# Antibody substitutions against a DUF4258 domain-containing protein

Target, a DUF4258 domain-containing protein from Clostridia: MNQHGEYISLKVRFTFHAKKQMIERGIPEELVREAITNPGQVISQKTDISIFQILYRKDEKDYLLCVVARLQGELWLILTVYKTSKIKKYWGDHF

Starting Fv, with heavy (HC) and light (LC) chains each numbered sequentially: VH: EVQLVQSGAEVKKPGASVKVSCKASGFSFNSSLFHWVRQRPGQGLEWIGWILDKPGFGMFDPKFQGKARITVDASISTAYLELSRLRSDDTAVYYCSRLEFEYWGQGTLVTVSS VL: AVVMTQTPLSLPVTLGQPASISCKSSQSVSKLREVRNVNWFQQRPGQSPKRLIYLVSYLDSGVPDRFSGSGSGTDFTLKISRVEAEDLGVYYCWQNYQLPYTFGQGTKLEIK

Predicted complex (target, then binder):
């Protein structure tokens, strides 16, 4: 549901660059979509660009997925993705 | 220090509206999710929804459709929960939370009684 | 919606003895990743909930190491190796794997 109490479907599109990085880094598209719908944390550096963070476990190792996305209306355009095992260093700090 | 500070307790009559605030301070980022959670007397926790304060994009549990509205003023890092057409079963403590529930506000008791 | 079922709902224990709380989800892992978005909360009487454990098994800062979390698939467990008087309260599991996010019913830990 959106901020007005209405249910909406999230729309996600990928740049060619983001698709290429996902292949190179073994990051499935559905995991990126999940980071947008179920973010653990979102860090906003510019009004239209956000970094969505999700924690997950694969092959008995924990990872932080970071998804850099631009908001275009109700559409999130995925600009780039990366993952790291250095979770405590990058996950939503407790300053 | 990192804090979530909520507005004070409210007593309302059935049919009224209420707007609860949650102000975030001491966080290192300039935009993040605010979650709202309800706890009715003697009952468990119920997730209401979240809002990303920039750009005000949010998600709700459908069962609060038409009852709850979450808004945000990003300039003061403050989220709001508005409850409309209050009924006695809306009586509850309402919590805000951030960082996947690592930080919680102190709760706001909303009492709806004739 | 995903249902998180806690057992037991009331857990009377003797100080110094272990305690174990089960949480079962009505839905299991996605093919993309293991479901690891399971948290455990403690709520002492009259207080806000406090997160104890995130990502199934990571202890929050300041949480005693007598608390541990484990699980996979649909089955998750919170354990207290030696119960202390300060552990009195209600414990909730929680999932944000699938909207809407849901809590378990709670388990009241009572000291005999």
């Amino acid at each position: 549901m959106n901020q007005h109490g209405e249910y909406i479907s999230l729309k996600v599109r990928f740049t060619f660059h983001a698709k290429k990085q996902m292949i190179e880094r073994g990051i499935p598209e559905e995991l990126v979509r999940e980071a947008i719908t179920n973010p653990g944390q979102v860090i906003s550096q510019k009004t239209d660009i956000s970094i969505f963070q999700i924690l997950y476990r694969k092959d008995e190792k924990d990872y932080l997925l970071c998804v850099v996305a631009r908001l275009q209306g109700e559409l999130w355009l995925i600009l780039t993705v990366y993952k790291t095992s250095k979770i405590k260093k990058y996950w939503g700090d407790h300053f | 220090e990192v804090q979530l500070v909520q507005s004070g307790a409210e007593v309302k009559k059935p049919g009224a509206s209420v707007k609860v605030s949650c102000k975030a301070s001491g966080f290192s980022f300039n935009s993040s999710l605010f979650h709202w959670v309800r706890q009715r007397p003697g009952q468990g926790l119920e997730w209401i929804g979240w809002i990303l304060d920039k750009p005000g994009f949010g998600m709700f549990d459908p069962k609060f459709q038409g009852k709850a509205r979450i808004t945000v003023d990003a300039s003061i890092s403050t989220a709001y929960l508005e409850l409309s057409r209050l009924r006695s079963d809306d009586t509850a403590v309402y919590y805000c939370s951030r960082l996947e529930f690592e930080y919680w506000g102190q709760g706001t008791l909303v009492t709806v009684s004739s | 919606a995903v249902v998180m079922t806690q057992t037991p709902l009331s857990l009377p224990v003797t100080l110094g003895q272990p305690a174990s709380i089960s949480c079962k989800s009505s839905q299991s892992v996605s093919k993309l990743r293991e479901v690891r978005n399971v948290n455990w909360f403690q709520q002492r009487p009259g207080q806000s909930p406090k997160r104890l454990i995130y990502l199934v098994s990571y202890l929050d800062s300041g949480v005693p190491d007598r608390f541990s979390g484990s699980g996979s698939g649909t089955d998750f467990t919170l354990k207290i190796s030696r119960v202390e008087a300060e552990d009195l309260g209600v414990y909730y599991c929680w999932q944000n794997y699938q909207l809407p996010y849901t809590f378990g019913q709670g388990t009241k830990l009572e000291i005999k």

All structures and binding outcomes here are computed predictions, not measurements.

## HC N30S

Q: HC Asn30, in CDR-H1, packs against target Ser44 and hydrogen-bonds to its backbone. Is a gain, loss or no change predicted from N30S?

A: Essentially no change. Serine hydrogen-bonds to the backbone of target Ser44 and Gln45, apparently an even trade. The starting design remains the running best.

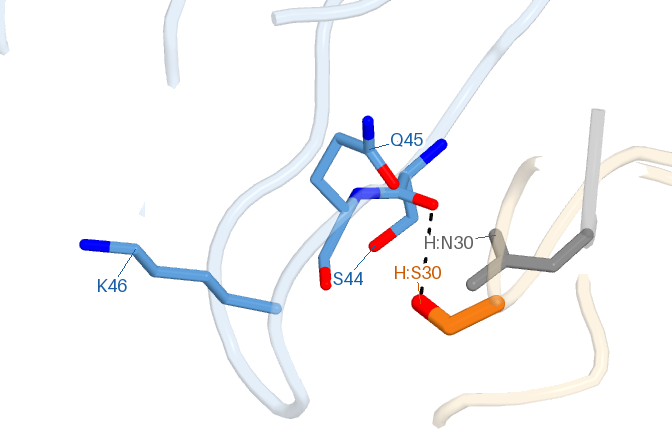
HC N30S beside target Ser44, Gln45 and Lys46, with the old side chain gray, the new orange and target residues blue. In every panel, a dashed line is a polar contact in that particular model; a bond that most other predictions lack is treated as absent in the text.

## HC N30G

Q: Characterise the predicted effect on binding of HC N30G, which removes that same side chain from target Ser44.

A: Neutral, so it is not kept. Glycine bonds to Ser44 backbone to backbone, suggesting that the main chain is what matters here.

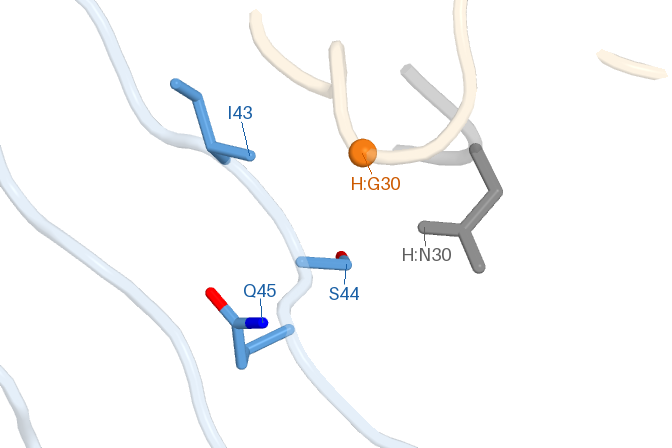
HC N30G with target Ile43, Ser44 and Gln45.

## HC E102Q

Q: HC Glu102, in CDR-H3, has no steady target contact. How should E102Q rank against the running best in predicted binding?

A: Above it, becoming the new running best. Glutamine hydrogen-bonds to the backbone of target Asp93, and HC Phe29 now meets target Ile43. Removing a negative charge near an aspartate may be what helps.

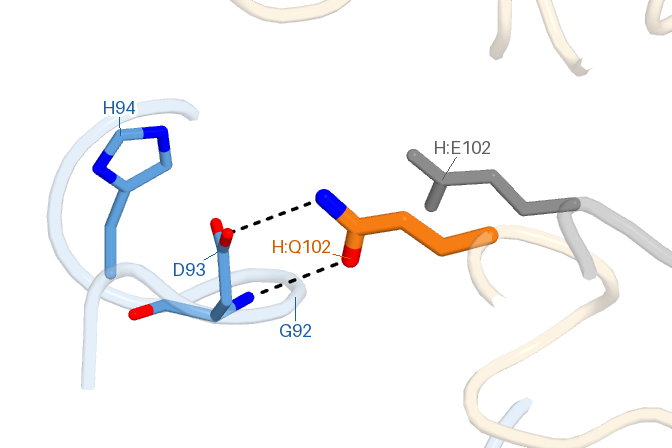
HC E102Q with target Gly92, Asp93 and His94.

## HC K54N

Q: HC Lys54, in CDR-H2, only grazes target Ser44, Lys46, Thr47 and Trp76. Explain whether K54N gains or loses predicted affinity.

A: Neither, and lysine stays. Asparagine hydrogen-bonds to the backbone of target Thr47, but a bond at the rim may merely replace one to water.

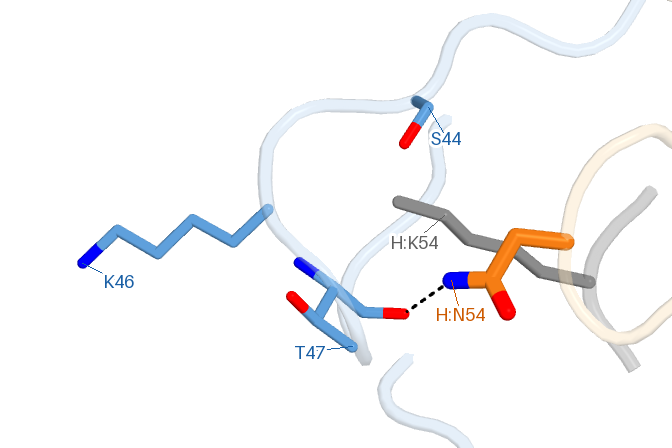
HC K54N with target Ser44, Lys46 and Thr47.

## HC F29S

Q: HC Phe29, in CDR-H1, rests against target Ile43. What is the expected binding outcome of F29S?

A: Probably unchanged binding, and phenylalanine stays. Serine makes no steady contact, so the ring's packing seems dispensable.

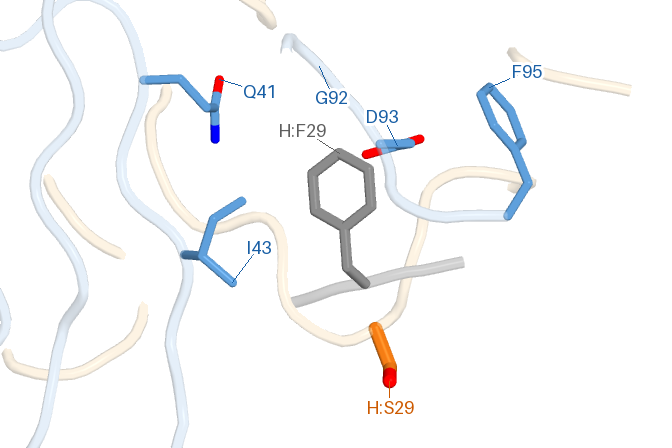
HC F29S with target Gln41, Ile43 and Phe95.

## HC N30S on the E102Q background

Q: HC Asn30 now packs against target Ser44 and bonds to it backbone to backbone. Does the model give a gain, loss or no change for N30S?

A: Again no real change, and it is set aside. Serine keeps the backbone bond, which needs no particular side chain.

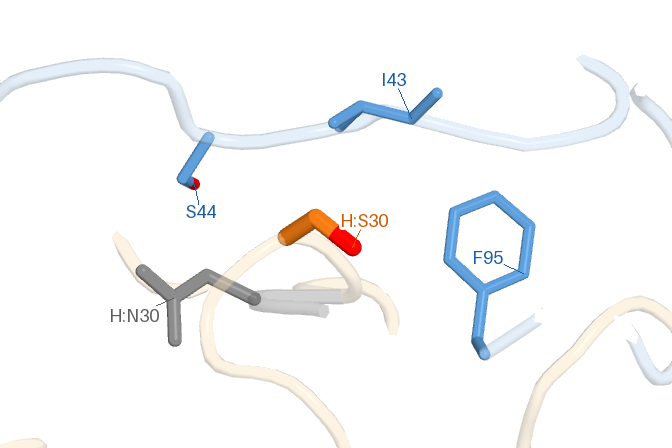
HC N30S with target Ile43, Ser44 and Phe95.

## HC E100S

Q: HC Glu100, in CDR-H3, lies against target Trp91. Characterise the predicted effect of E100S on binding.

A: Neutral, leaving the running best in place. Serine also reaches Trp91, so the contact seems to need neither length nor charge.

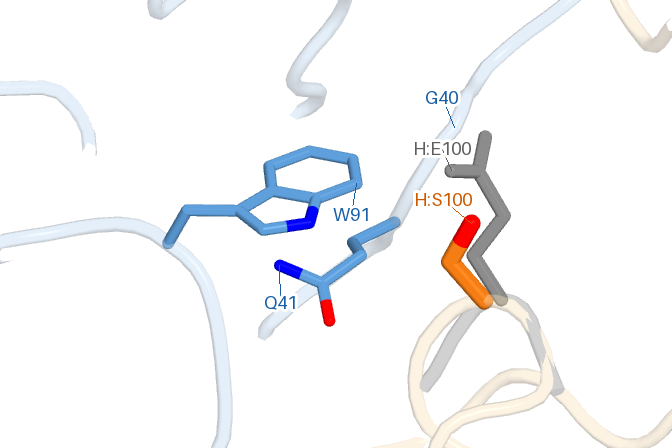
HC E100S with target Gly40, Gln41 and Trp91.

## HC N30S, S32L and L33M with LC V35I

Q: In CDR-H1, HC Asn30 contacts target Ser44, HC Ser32 hydrogen-bonds to the backbone of target Val42, and HC Leu33 brushes target Pro39 to Val42. LC Val35, in CDR-L1, skims target Arg57. Where should a variant combining N30S, S32L, L33M and V35I rank in predicted binding?

A: Above the running best, and all four substitutions carry forward. HC Ser30 and Leu32 keep their backbone bonds. The leucine also covers target Val42, Ile43 and Ser44, while HC Met33 packs against target Pro39, Gln41 and Val42. LC Ile35 has no steady contact. Fuller nonpolar coverage of this strand is a plausible cause, though no single substitution can be credited.

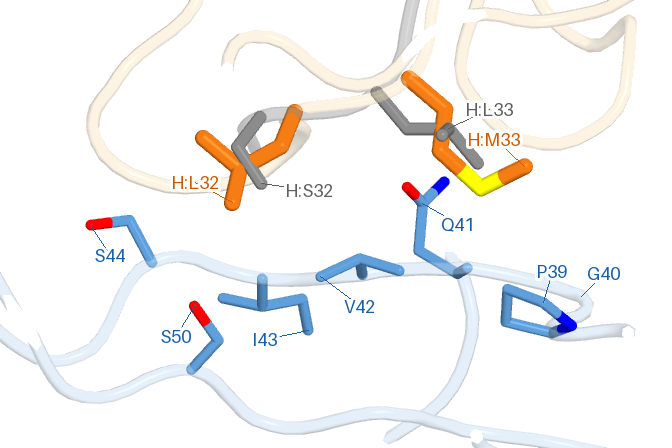
HC S32L and L33M with target Pro39 through Ser44.

## LC L32S

Q: LC Leu32, in CDR-L1, touches Glu30 and Leu31 on a target helix. Explain whether L32S gains or loses modelled affinity.

A: Neither, and leucine stays. Serine lets go of the helix, suggesting that this contact contributes little.

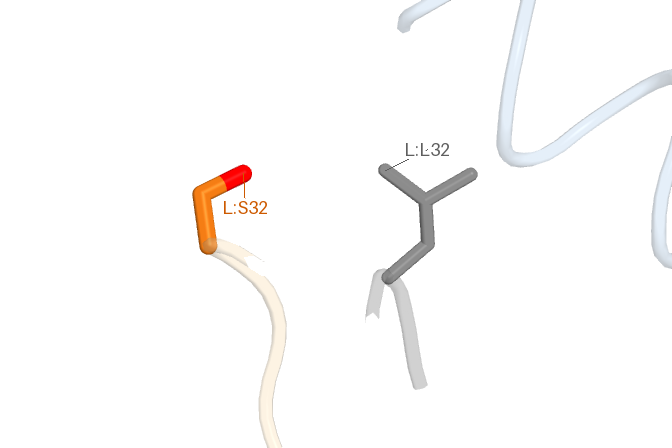
LC L32S, with the old binder laid onto the new pose and no target residue near enough to draw.

## LC R36Q

Q: LC Arg36, in CDR-L1, sits against the like-charged target Arg57. What binding outcome is expected from R36Q?

A: Probably unchanged binding, so arginine stays. Glutamine scarcely reaches Arg57, and lost packing may offset the relief from repulsion.

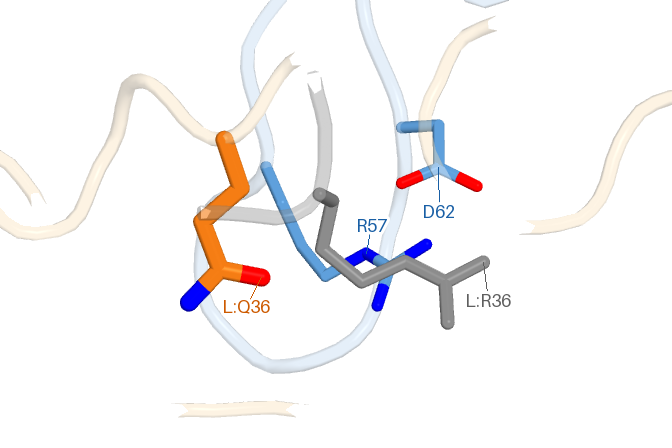
LC R36Q with target Arg57 and Asp62.

## LC L99I

Q: LC Leu99, in CDR-L3, packs against target Asn38. Is the prediction for L99I a gain, loss or no change?

A: No appreciable change, and it is not adopted. Isoleucine makes the same contact, so branching seems unimportant here.

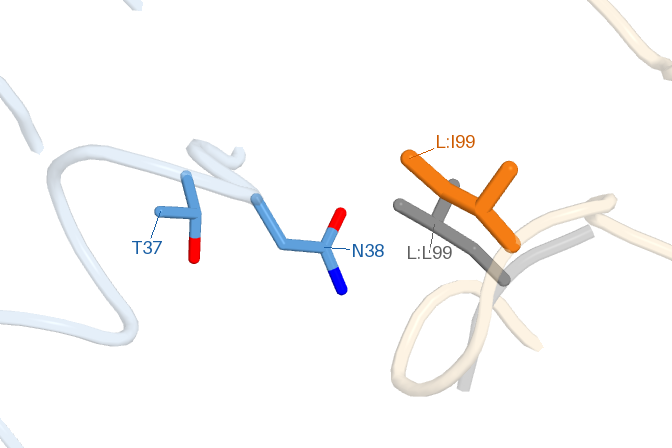
LC L99I with target Thr37 and Asn38.

## LC Y58R

Q: LC Tyr58, in CDR-L2, hydrogen-bonds to target Asp62 and packs against it, Ile87 and Lys88. Characterise the computed effect of Y58R on binding.

A: Unfavourable: predicted binding suffers, and tyrosine stays. Arginine forms a salt bridge with Asp62 but leaves Ile87 and Lys88 and brings positive charge near target Arg57. Those costs probably outweigh the bridge.

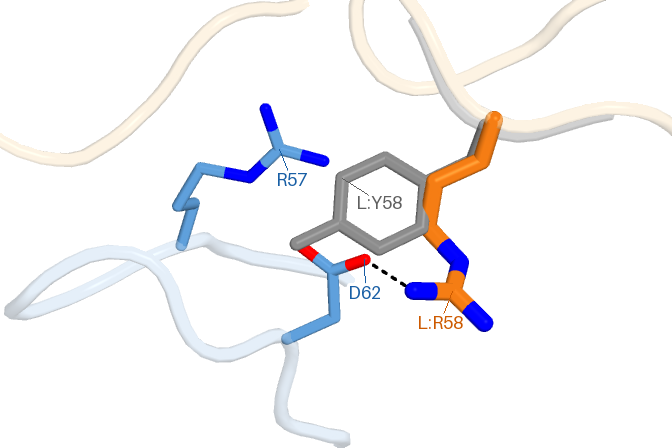
LC Y58R with target Arg57 and Asp62, the old binder laid onto the new pose.

## HC M33Q, L99G and Q102Y with LC L99N

Q: HC Met33 covers target Pro39, Gln41 and Val42, and HC Leu99, in CDR-H3, meets target Gln41. HC Gln102 now only grazes target Gly92, while LC Leu99 touches target Asn38. How should this four-substitution variant rank in predicted binding?

A: Below the running best, so none is kept. HC Gln33 bonds to the Val42 backbone but loses Pro39. HC Gly99 hardly reaches Gln41, HC Tyr102 skims target Asp93, and LC Asn99 bonds to Asn38 through backbone. HC Ser30 and Leu32 lose their backbone bonds to the strand, although HC Ser31 gains one. Thinner packing and shifted strand pairing may be responsible, but the substitutions cannot be separated.

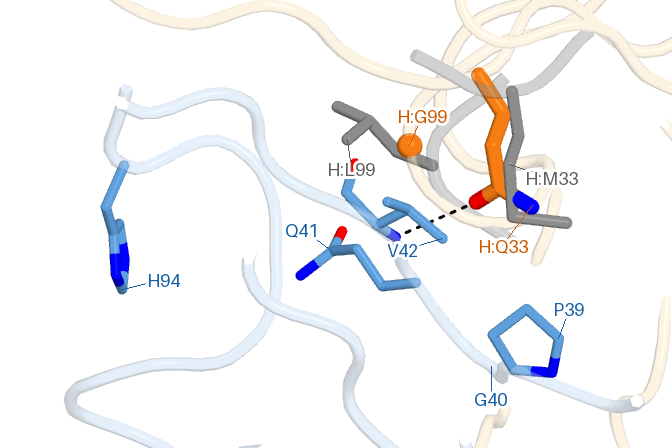
HC M33Q and L99G with target Pro39 through Val42.

## HC W50N

Q: HC Trp50, in CDR-H2, packs against target Pro39. Explain whether W50N gains or loses predicted affinity.

A: It loses a great deal, and tryptophan stays. Asparagine has no steady contact, HC Leu32 leaves target Ile43, and HC Ser31 loses its bond to target Gln41. Aromatic rings pack well against proline, and this one may also brace the neighbouring loops.

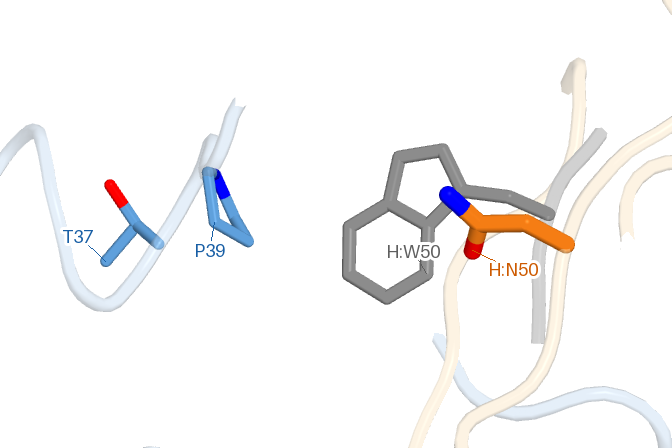
HC W50N with target Thr37 and Pro39.

## HC S31D and L99F with LC R36K and Y58R

Q: HC Ser31, in CDR-H1, hydrogen-bonds to target Gln41, which HC Leu99 also touches. LC Arg36 adjoins target Arg57, and LC Tyr58 contacts target Asp62, Ile87 and Lys88. What is the expected binding outcome of these four substitutions together?

A: Probably diminished binding, and none is kept. HC Asp31 loses the hydrogen bond, HC Phe99 extends to target Gly92 and Asp93, and LC Lys36 has no steady contact. LC Arg58 again gives up Ile87 and Lys88 while bridging to Asp62. Y58R is unfavourable alone and may explain the decline, leaving the others' effects unknown.

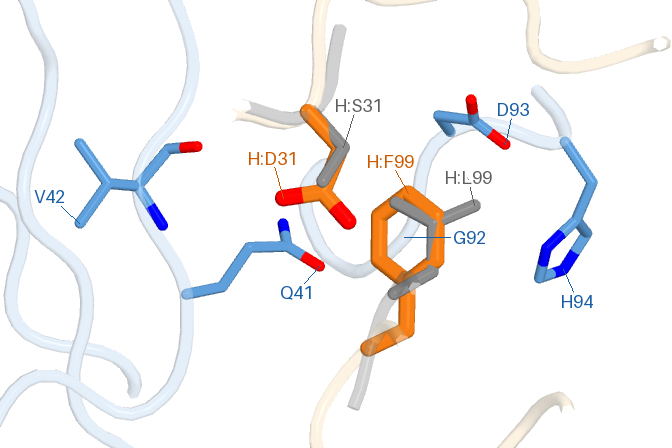
HC L99F and S31D with target Gln41, Val42, Gly92 and Asp93.

## What the target wants

The best design overall carries HC N30S, S32L, L33M and E102Q with LC V35I. Its predicted binding is far better than the start's, with moderate confidence in the modelled interface.

Final sequence: VH: EVQLVQSGAEVKKPGASVKVSCKASGFSFSSLMFHWVRQRPGQGLEWIGWILDKPGFGMFDPKFQGKARITVDASISTAYLELSRLRSDDTAVYYCSRLEFQYWGQGTLVTVSS VL: AVVMTQTPLSLPVTLGQPASISCKSSQSVSKLREIRNVNWFQQRPGQSPKRLIYLVSYLDSGVPDRFSGSGSGTDFTLKISRVEAEDLGVYYCWQNYQLPYTFGQGTKLEIK

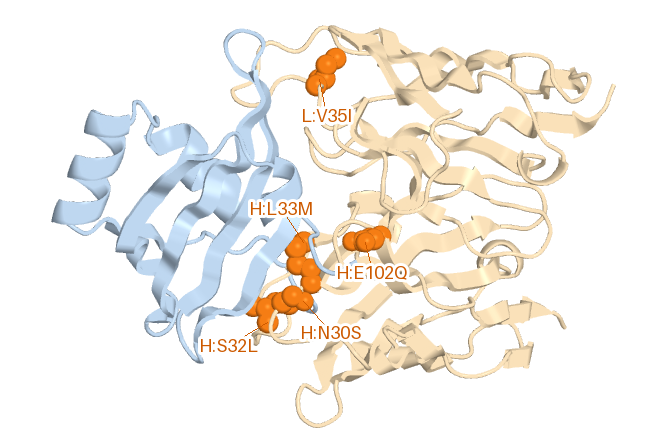
The final complex, target pale blue and binder pale orange, with side chains that differ from the start as orange spheres.

The predictions favour tryptophan at HC 50 against target Pro39, and tyrosine at LC 58 spanning target Asp62, Ile87 and Lys88. Along target Pro39 to Ser44, they favour backbone pairing from CDR-H1 and nonpolar side chains at HC 32 and 33, supported only as part of a combination. Neutral glutamine is preferred to glutamate at HC 102. LC Arg33 bridging to target Glu34 and LC Tyr101 bonding to target Asn38 persist from start to finish but are untested.

HC 29, 30, 54 and 100 and LC 32, 36 and 99 tolerate the single substitutions tried. The models argue against a small polar residue at HC 50, and against trading the broad packing of LC Tyr58 for a salt bridge beside target Arg57.